# Shaping a minibinder against a cupin domain-containing protein

How does a small protein grip a surface where greasy side chains lie among charged ones? This site on a cupin domain-containing protein from Mucilaginibacter mixes isoleucine, methionine and tryptophan with lysine, arginine and acidic residues. Covering nonpolar surface is generally favorable, but any polar group stripped of water needs a new partner.

The target sequence: MIIKKILAELGTTDRPLSKIIKTGDSFKTMAIGLKKGVTWRDHKAIMPTKLMVMEGRVTYVQGEKKVELDKFDDLDIPVNIVHSLQAAENSICILIQG

The starting minibinder, 92 residues long: NEEDIIEVAKELLEEALKNAGVEAKELEVISLGSSEENGIEEYEVLVYFGFYDKEYDKIDYAAATVYFEKDEKSPRLIEIDASDEVLREILQ

Predicted structure:
């Protein structure tokens, strides 16, 4: 019940909340929870990443580029490019890396 | 440099887990974040790792975010925020 657990725990932190969903030989799948108003500060992915929004609303910020992502939207995040995620609402994202 | 920061994050996590009785395996940085506050670099590094789960007699996998500062001196751990509830409790 990973998604339900993240939703239940969102109020316990002002930082991104992560949980591993599944791991394979060449990929990792994880869930990221962001409480409304929380920002996952500037960072970069070490592997190619697909971000999928399962609940809520996040803004992807890459320099001057801003992309609003609603529920069921997705975005490919390139390797080594600095970005942040800002939660406009309580949000759950799935990250598939590999 | 970036490779040094990755190694520091892995060492800090591995030591904290070891002190809590957990031997980490296959540590891999999957997200690397940094910012500067008052001339001090703050790092936010998401690390994937395996560990032996004695309750279920198997290797399980988790992620933890290592928050630390690094200036001209040695690194200083701020916090480790583990995704697994059991690990989170034993690291606090």
């Amino acid at each position: 019940m990973i998604i339900k657990k993240i939703l239940a725990e969102l109020g316990t932190t002002d930082r991104p909340l992560s949980k591993i969903i599944k791991t394979g030989d060449s990929f990792k799948t994880m869930a990221i929870g962001l409480k409304k108003g929380v920002t996952w500060r500037d960072h970069k992915a070490i592997m190619p990443t697909k971000l999928m929004v399962m609940e809520g609303r996040v803004t992807y910020v890459q320099g001057e580029k801003k992309v609003e992502l609603d529920k069921f939207d997705d975005l490919d995040i390139p390797v080594n490019i600095v970005h942040s995620l800002q939660a406009a609402e309580n949000s759950i994202c799935i990250l598939i890396q590999g | 440099n970036e490779e040094d920061i990755i190694e520091v994050a892995k060492e800090l996590l591995e030591e904290a887990l070891k002190n809590a009785g957990v031997e980490a395996k296959e540590l891999e940085v999957i997200s690397l974040g940094s910012s500067e506050e008052n001339g001090i670099e703050e790092y936010e590094v998401l690390v994937y790792f395996g560990f032996y789960d004695k309750e279920y007699d198997k290797i399980d996998y988790a992620a933890a975010t290592v928050y630390f500062e690094k200036d001209e001196k040695s690194p200083r751990l701020i916090e480790i925020d583990a995704s697994d509830e059991v690990l989170r409790e034993i690291l606090q």

All structures and binding outcomes here are predicted by computer; none is measured in a laboratory.

In the starting model, the binder's first strand pairs with the backbone of target K44 and I46, while its sheet covers target I20 and M30. Every mutation is in the binder, and each variant is built on the running best.

## S35Q and Y61E

Binder S35, on the first strand, grazes target R41, and Y61, on the third, grazes target I20 and T23. What do S35Q and Y61E do?

The variant comes out ahead in the prediction and becomes the running best. Q35 rests against target R41 and hydrogen-bonds to the D42 backbone, while E61 hydrogen-bonds to target T23. Glutamine's longer reach plausibly helps, though neither mutation is tested alone.

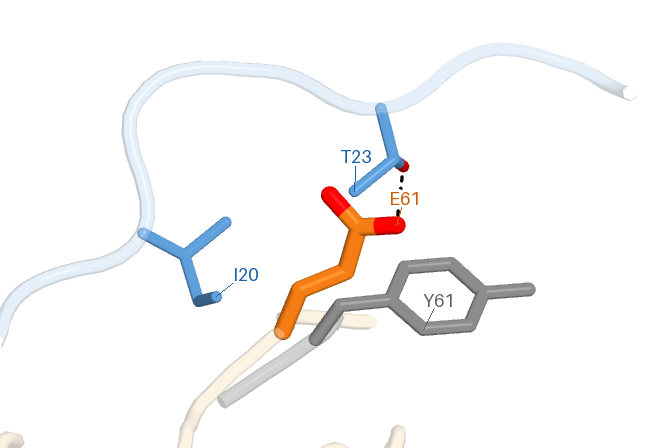
Y61E beside target I20 and T23, with the old side chain gray, the new one orange and target residues blue. Each close-up shows one of several predicted models, with close polar atoms joined by dashes; the text follows the consensus of the predictions, so the two can differ.

## L46F and R88H

On the second strand, binder L46 touches target W40; on the second helix, R88 pairs with target E9 near the like charge of K19. How do L46F and R88H fare?

They come out behind in the prediction. F46 meets target S18 and M30, H88 has no lasting partner, and binder E44 loses its salt bridge to target R41. The lost charge pairs may contribute.

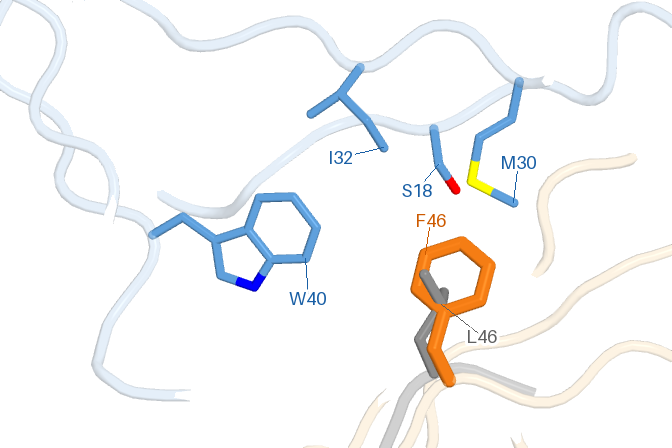
L46F with target S18, M30, I32 and W40.

## L32M, Q35S and Y67E

Binder L32 pairs backbones with target K44, Q35 holds target R41 and D42, and Y67 leans on target R15. What follows from L32M, Q35S and Y67E?

The prediction puts them far behind. M32 adds contact with target I46 and E67 forms salt bridges with target R15 and R41, but S35 loses the D42 bond. New charge pairs apparently cannot make up for what is removed.

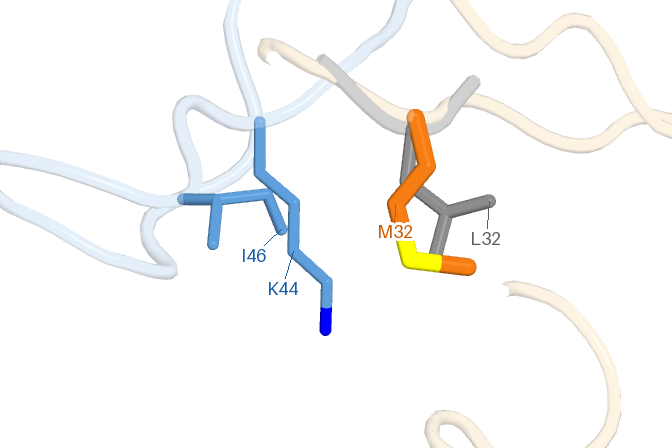
L32M with target K44 and I46.

## E37Q and E61Y

Binder E37 only brushes target R41, whereas E61 hydrogen-bonds to target T23. Do E37Q and the reversion E61Y matter?

The variant comes out about level and is not kept. Y61 lies against target T23, and binder Y48 regains its hydrogen bond there. This suggests that Q35 matters more than E61.

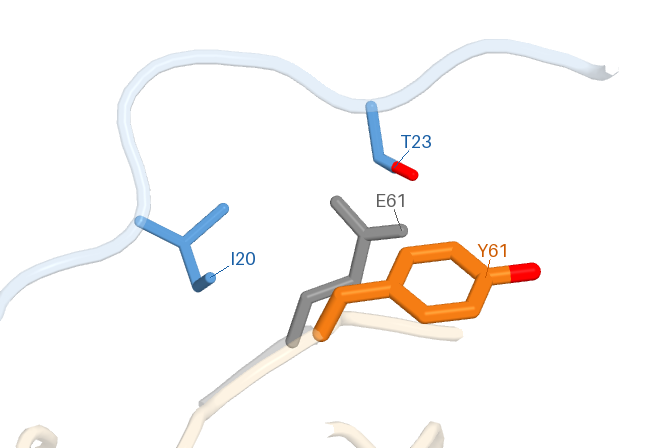
E61Y with target I20 and T23.

## L32I and I59E

Binder L32 meets target K44 through backbone bonding and packing; I59, on the third strand, has no regular target partner. What about L32I and I59E?

The prediction is essentially unchanged, as is the running best. Binder I32 keeps the backbone bond and shifts its packing to target I46, seemingly an even trade. E59 stays out of contact.

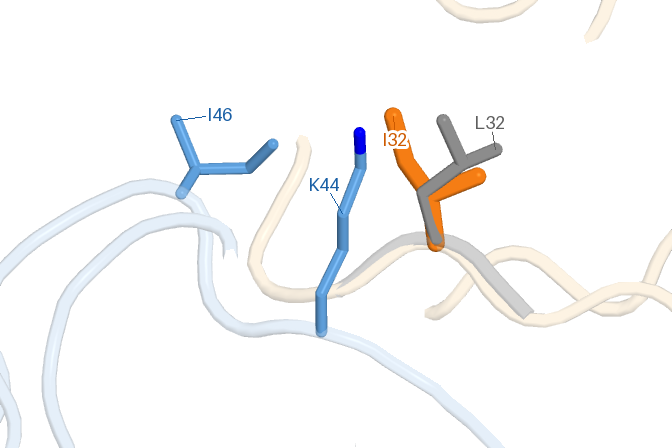
L32I with target K44 and I46.

## E2I and V29Y

Binder E2, on the first helix, forms a salt bridge with target K44, and V29 touches target I46. Where do E2I and V29Y lead?

This pair falls far behind in the prediction, with no reliable placement on the target. A lost charge pair or crowding by tyrosine could be responsible, but there are no contacts to consult.

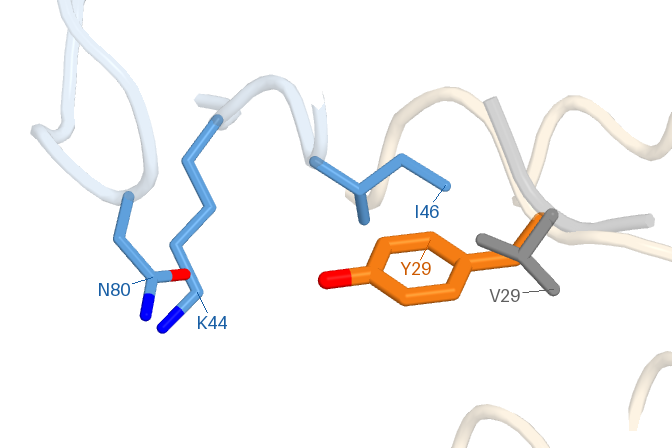
V29Y with target K44, I46 and N80.

## E44S and E85M

Binder E44 pairs with target R41, while E85, on the second helix, sits against the like-charged target E9. What happens when E44S and E85M remove both acids?

The variant comes out behind in the prediction. M85 still touches target E9, but S44 contacts nothing steadily, and binder Q35 switches its hydrogen bond from target D42 to R41. Those losses may outweigh any relief from repulsion.

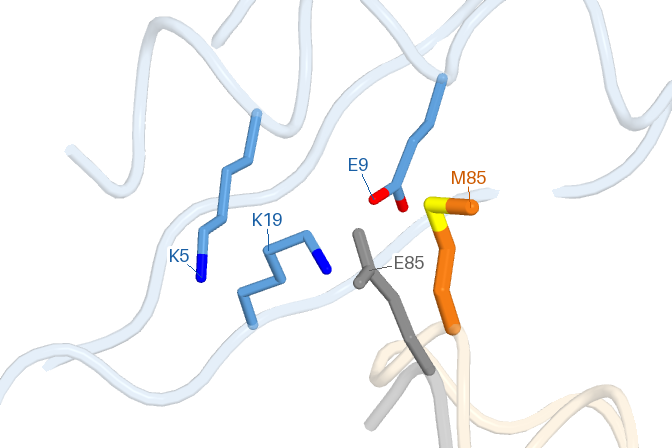
E85M with target K5, E9 and K19.

## G33Y and R88W

Binder G33, on the first strand, skims target D42 and H43, and R88 pairs with target E9. How are the aromatic rings of G33Y and R88W received?

They land far behind in the prediction, and the binder's position becomes uncertain. Perhaps tyrosine obstructs strand pairing, although the tryptophan cannot be cleared of blame.

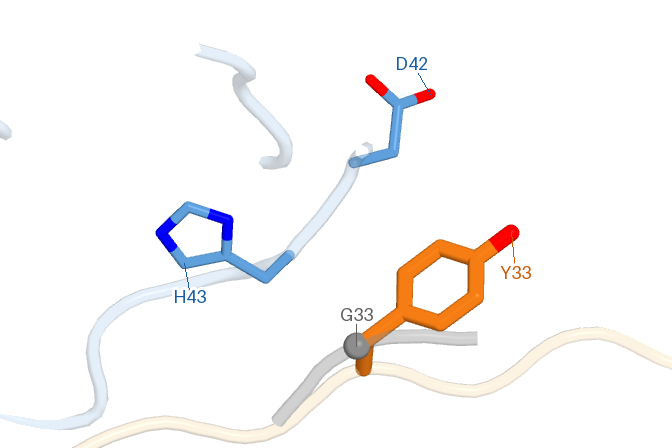
G33Y with target D42 and H43.

## E2K, Q35Y and S83D

Binder E2 pairs with target K44, Q35 holds target R41 and D42, and the loop residue S83 bonds through its backbone to target K19. What comes of E2K, Q35Y and S83D?

Together they come out behind in the prediction. K2 hydrogen-bonds to target N80, D83 adds a bond to the target I20 backbone, and Y35 still touches target R41. Losing the K44 and D42 links probably costs more than these provide.

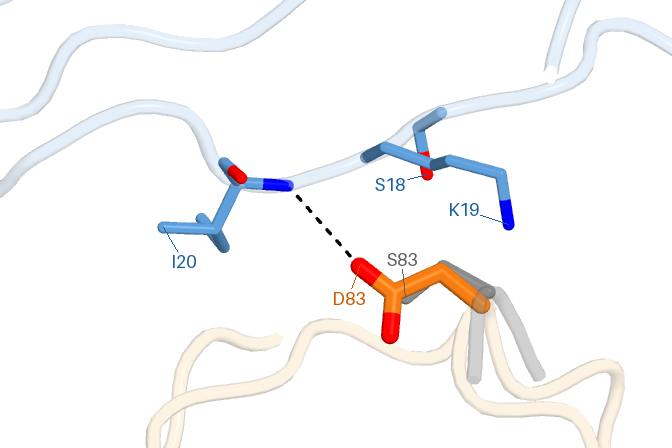
S83D with target S18, K19 and I20.

## I30L and A63L

Binder I30 touches target M30 and pairs backbones with target I46; A63, on the third strand, touches target I20. What does leucine do at both, in I30L and A63L?

The prediction puts this variant ahead, making it the running best. L63 spans target S18, K19, I20 and M30, and L30 adds target K28 and a backbone bond to Q97. Binder S34 now pairs backbones with target D42. Fuller packing and longer strand pairing are the likely reasons.

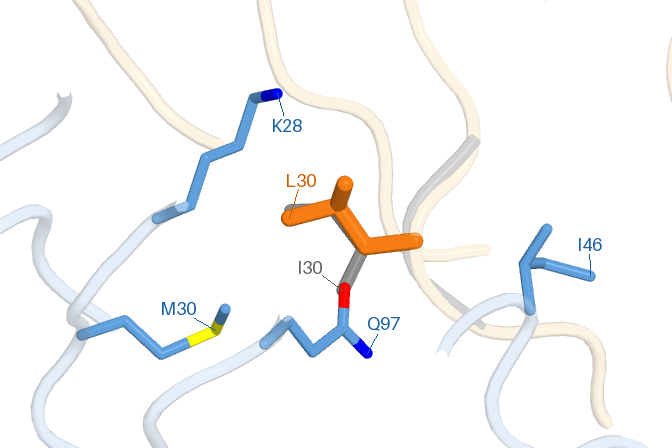
I30L with target K28, M30, I46 and Q97.

## L46F and E61D

Binder L46 now only grazes target S18 and M30, and E61 hydrogen-bonds to target T23. How do L46F and E61D compare?

They come out behind in the prediction. F46 reaches target S18 and W40, and D61 keeps the T23 bond, but binder Q35 releases target D42 and L63 leaves target K19. These indirect losses may explain the result.

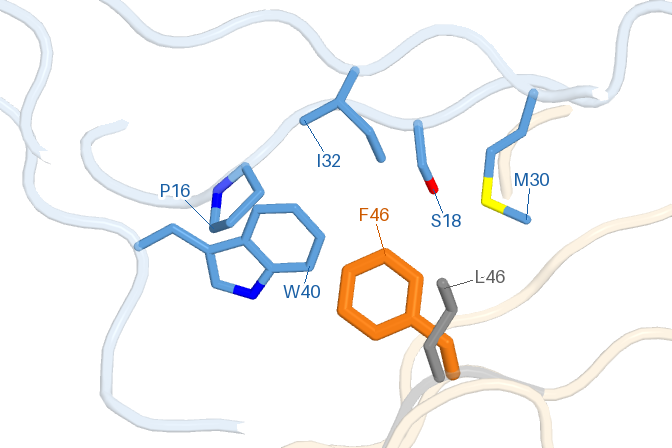
L46F with target P16, S18, M30, I32 and W40.

## L32G and E42D

Binder L32 pairs backbones with target K44, while E42, on the second strand, scarcely meets target R41. What does shortening both through L32G and E42D do?

The variant drops behind in the prediction. G32 keeps its bond and binder D42 pairs with target R41, yet S34 and Q35 both let go of target D42. Flexible glycine may loosen the strand.

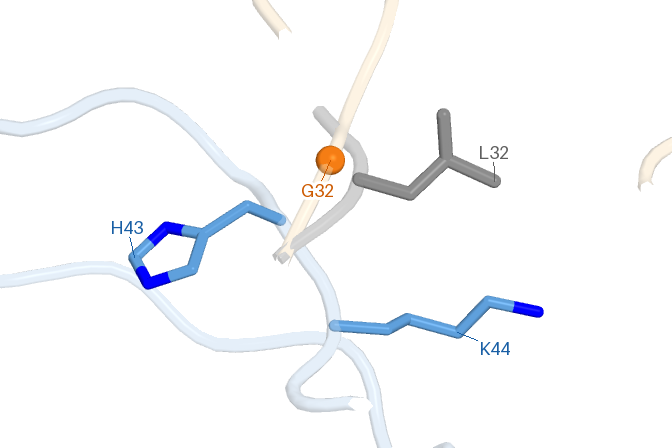
L32G with target H43 and K44.

## L30F, E42D and R88D

Binder L30 lies against target K28 and M30, E42 brushes target R41, and R88 pairs with target E9. Which way do L30F, E42D and R88D move things?

The prediction places them behind. F30 reaches target L95 and binder D42 pairs with target R41, while D88 disengages. S34 and Q35 again lose target D42, so the shared E42D may be what disturbs that end of the strand.

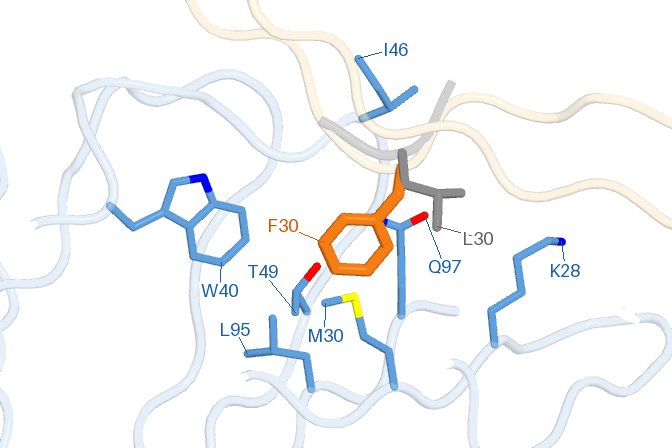
L30F with target K28, M30, W40, I46, T49, L95 and Q97.

## E28M and L63R

Binder E28 forms a salt bridge with target K28, and L63 covers the patch around target I20 and M30. What is the effect of E28M and L63R?

They come out far behind in the prediction, leaving no trustworthy arrangement of the complex. Burying arginine against nonpolar groups is probably costly, and the lost salt bridge may add to that.

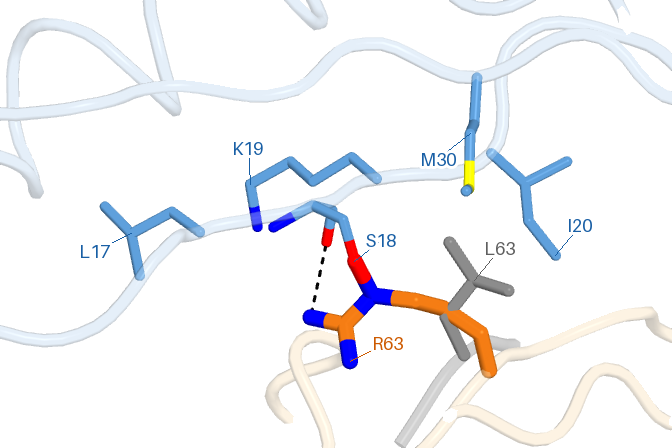
L63R with target L17, S18, K19, I20 and M30.

## Y48L, D57N and R88D

Binder Y48, on the second strand, touches target I20, T23 and K28; D57 has no steady partner; R88 pairs with target E9. What do Y48L, D57N and R88D bring?

They finish roughly even in the prediction and are not carried forward. L48 covers the same residues, while N57 and D88 make no lasting contact. The bridge to target E9 therefore looks dispensable here.

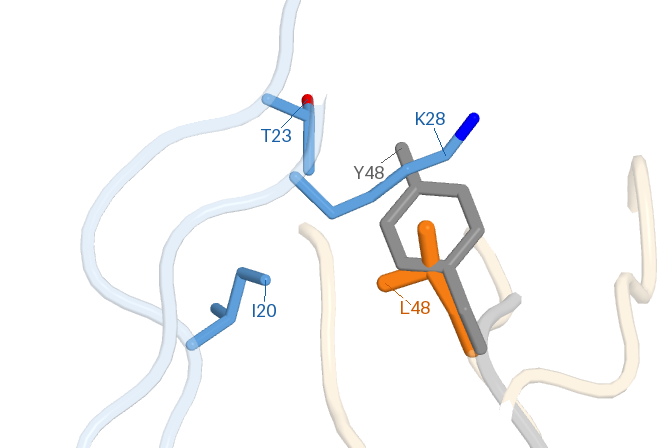
Y48L with target I20, T23 and K28.

## L32I, L46F and E79D

Binder L32 pairs backbones with target K44, L46 grazes target S18 and M30, and E79, on the fourth strand, pairs with target R15. How do L32I, L46F and E79D combine?

The variant comes out ahead in the prediction and becomes the running best. Binder I32 adds target I46, F46 covers target S18, M30 and W40, and D79 retains the salt bridge. Better packing is a plausible cause, but L46F also appears in variants that fall behind, so any benefit may depend on its companions.

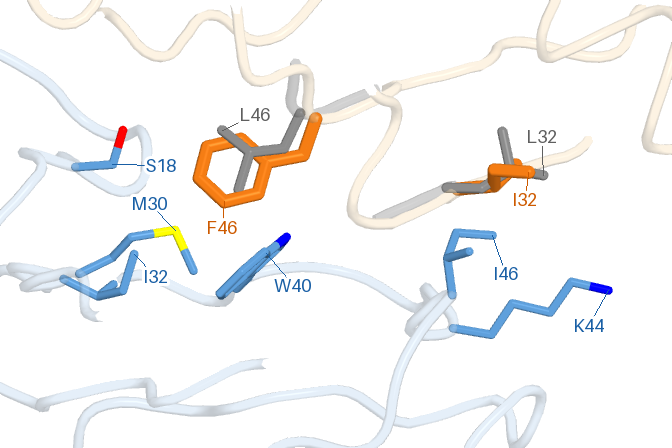
L46F and L32I with target S18, M30, I32, W40, K44 and I46.

## E55K and I90L

Neither binder E55, in a loop, nor I90, on the second helix, touches the target consistently. Do E55K and I90L register?

The prediction stays about level, and the running best stands. Both new side chains remain outside the interface, which probably explains it.

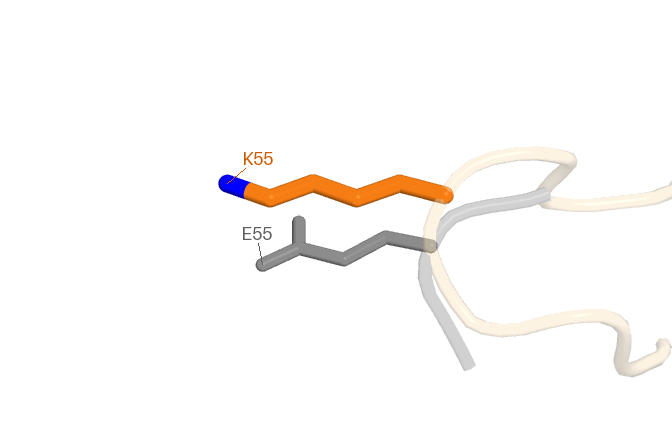
E55K, with no target residue near enough to draw.

## I6M and Y48L

Binder I6, on the first helix, has no steady target contact, and Y48 now touches target I20 and K28. What results from I6M and Y48L?

The pair comes out behind in the prediction. M6 skims target I46 and L48 adds target T23, but binder L30 loses packing against target Q97, and F46 against target M30. Since Y48L was tolerated earlier, I6M or the changed surroundings may be responsible.

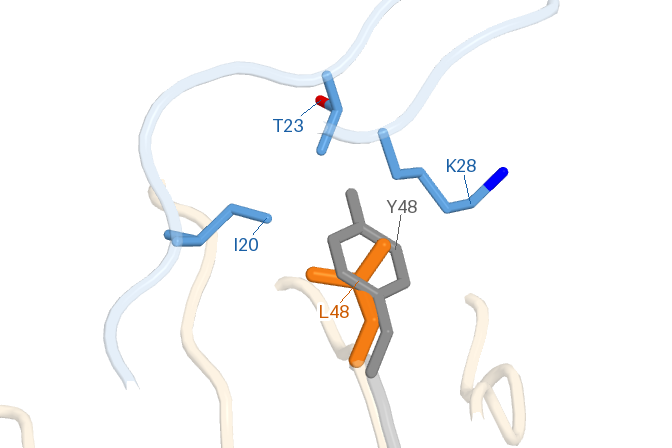
Y48L with target I20, T23 and K28.

## What this target wants from a binder

The overall best carries I30L, L32I, S35Q, L46F, Y61E, A63L and E79D. It comes out far ahead of the start in the prediction, with a confidently modelled interface.

Its sequence: NEEDIIEVAKELLEEALKNAGVEAKELEVLSIGSQEENGIEEYEVFVYFGFYDKEYDKIDEALATVYFEKDEKSPRLIDIDASDEVLREILQ

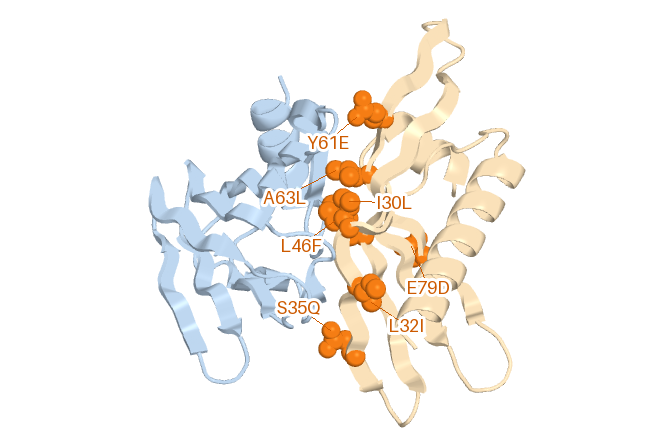
The whole final complex, with the target pale blue, the binder pale orange and side chains that differ from the start as orange spheres.

The predictions favor a binder strand whose positions 30, 32 and 34 pair with the backbone of target I46, K44 and D42. Glutamine at 35 appears to secure its end: every variant that loses its bond to target D42 comes out behind.

They also favor nonpolar cover over target I20, M30 and W40, supplied by binder leucines at 30 and 63, tyrosine at 48 and, in the company of I32 and D79, phenylalanine at 46. Around this core, binder acids at 2, 28, 44 and 79 meet target K44, K28, R41 and R15, and Y67 leans on target R15.

Although mutations always come in groups, the predictions argue against charge at binder position 63, bulky rings at 29 or 33, glycine at 32, aspartate at 42, and giving up the acids that face the target's positive charges.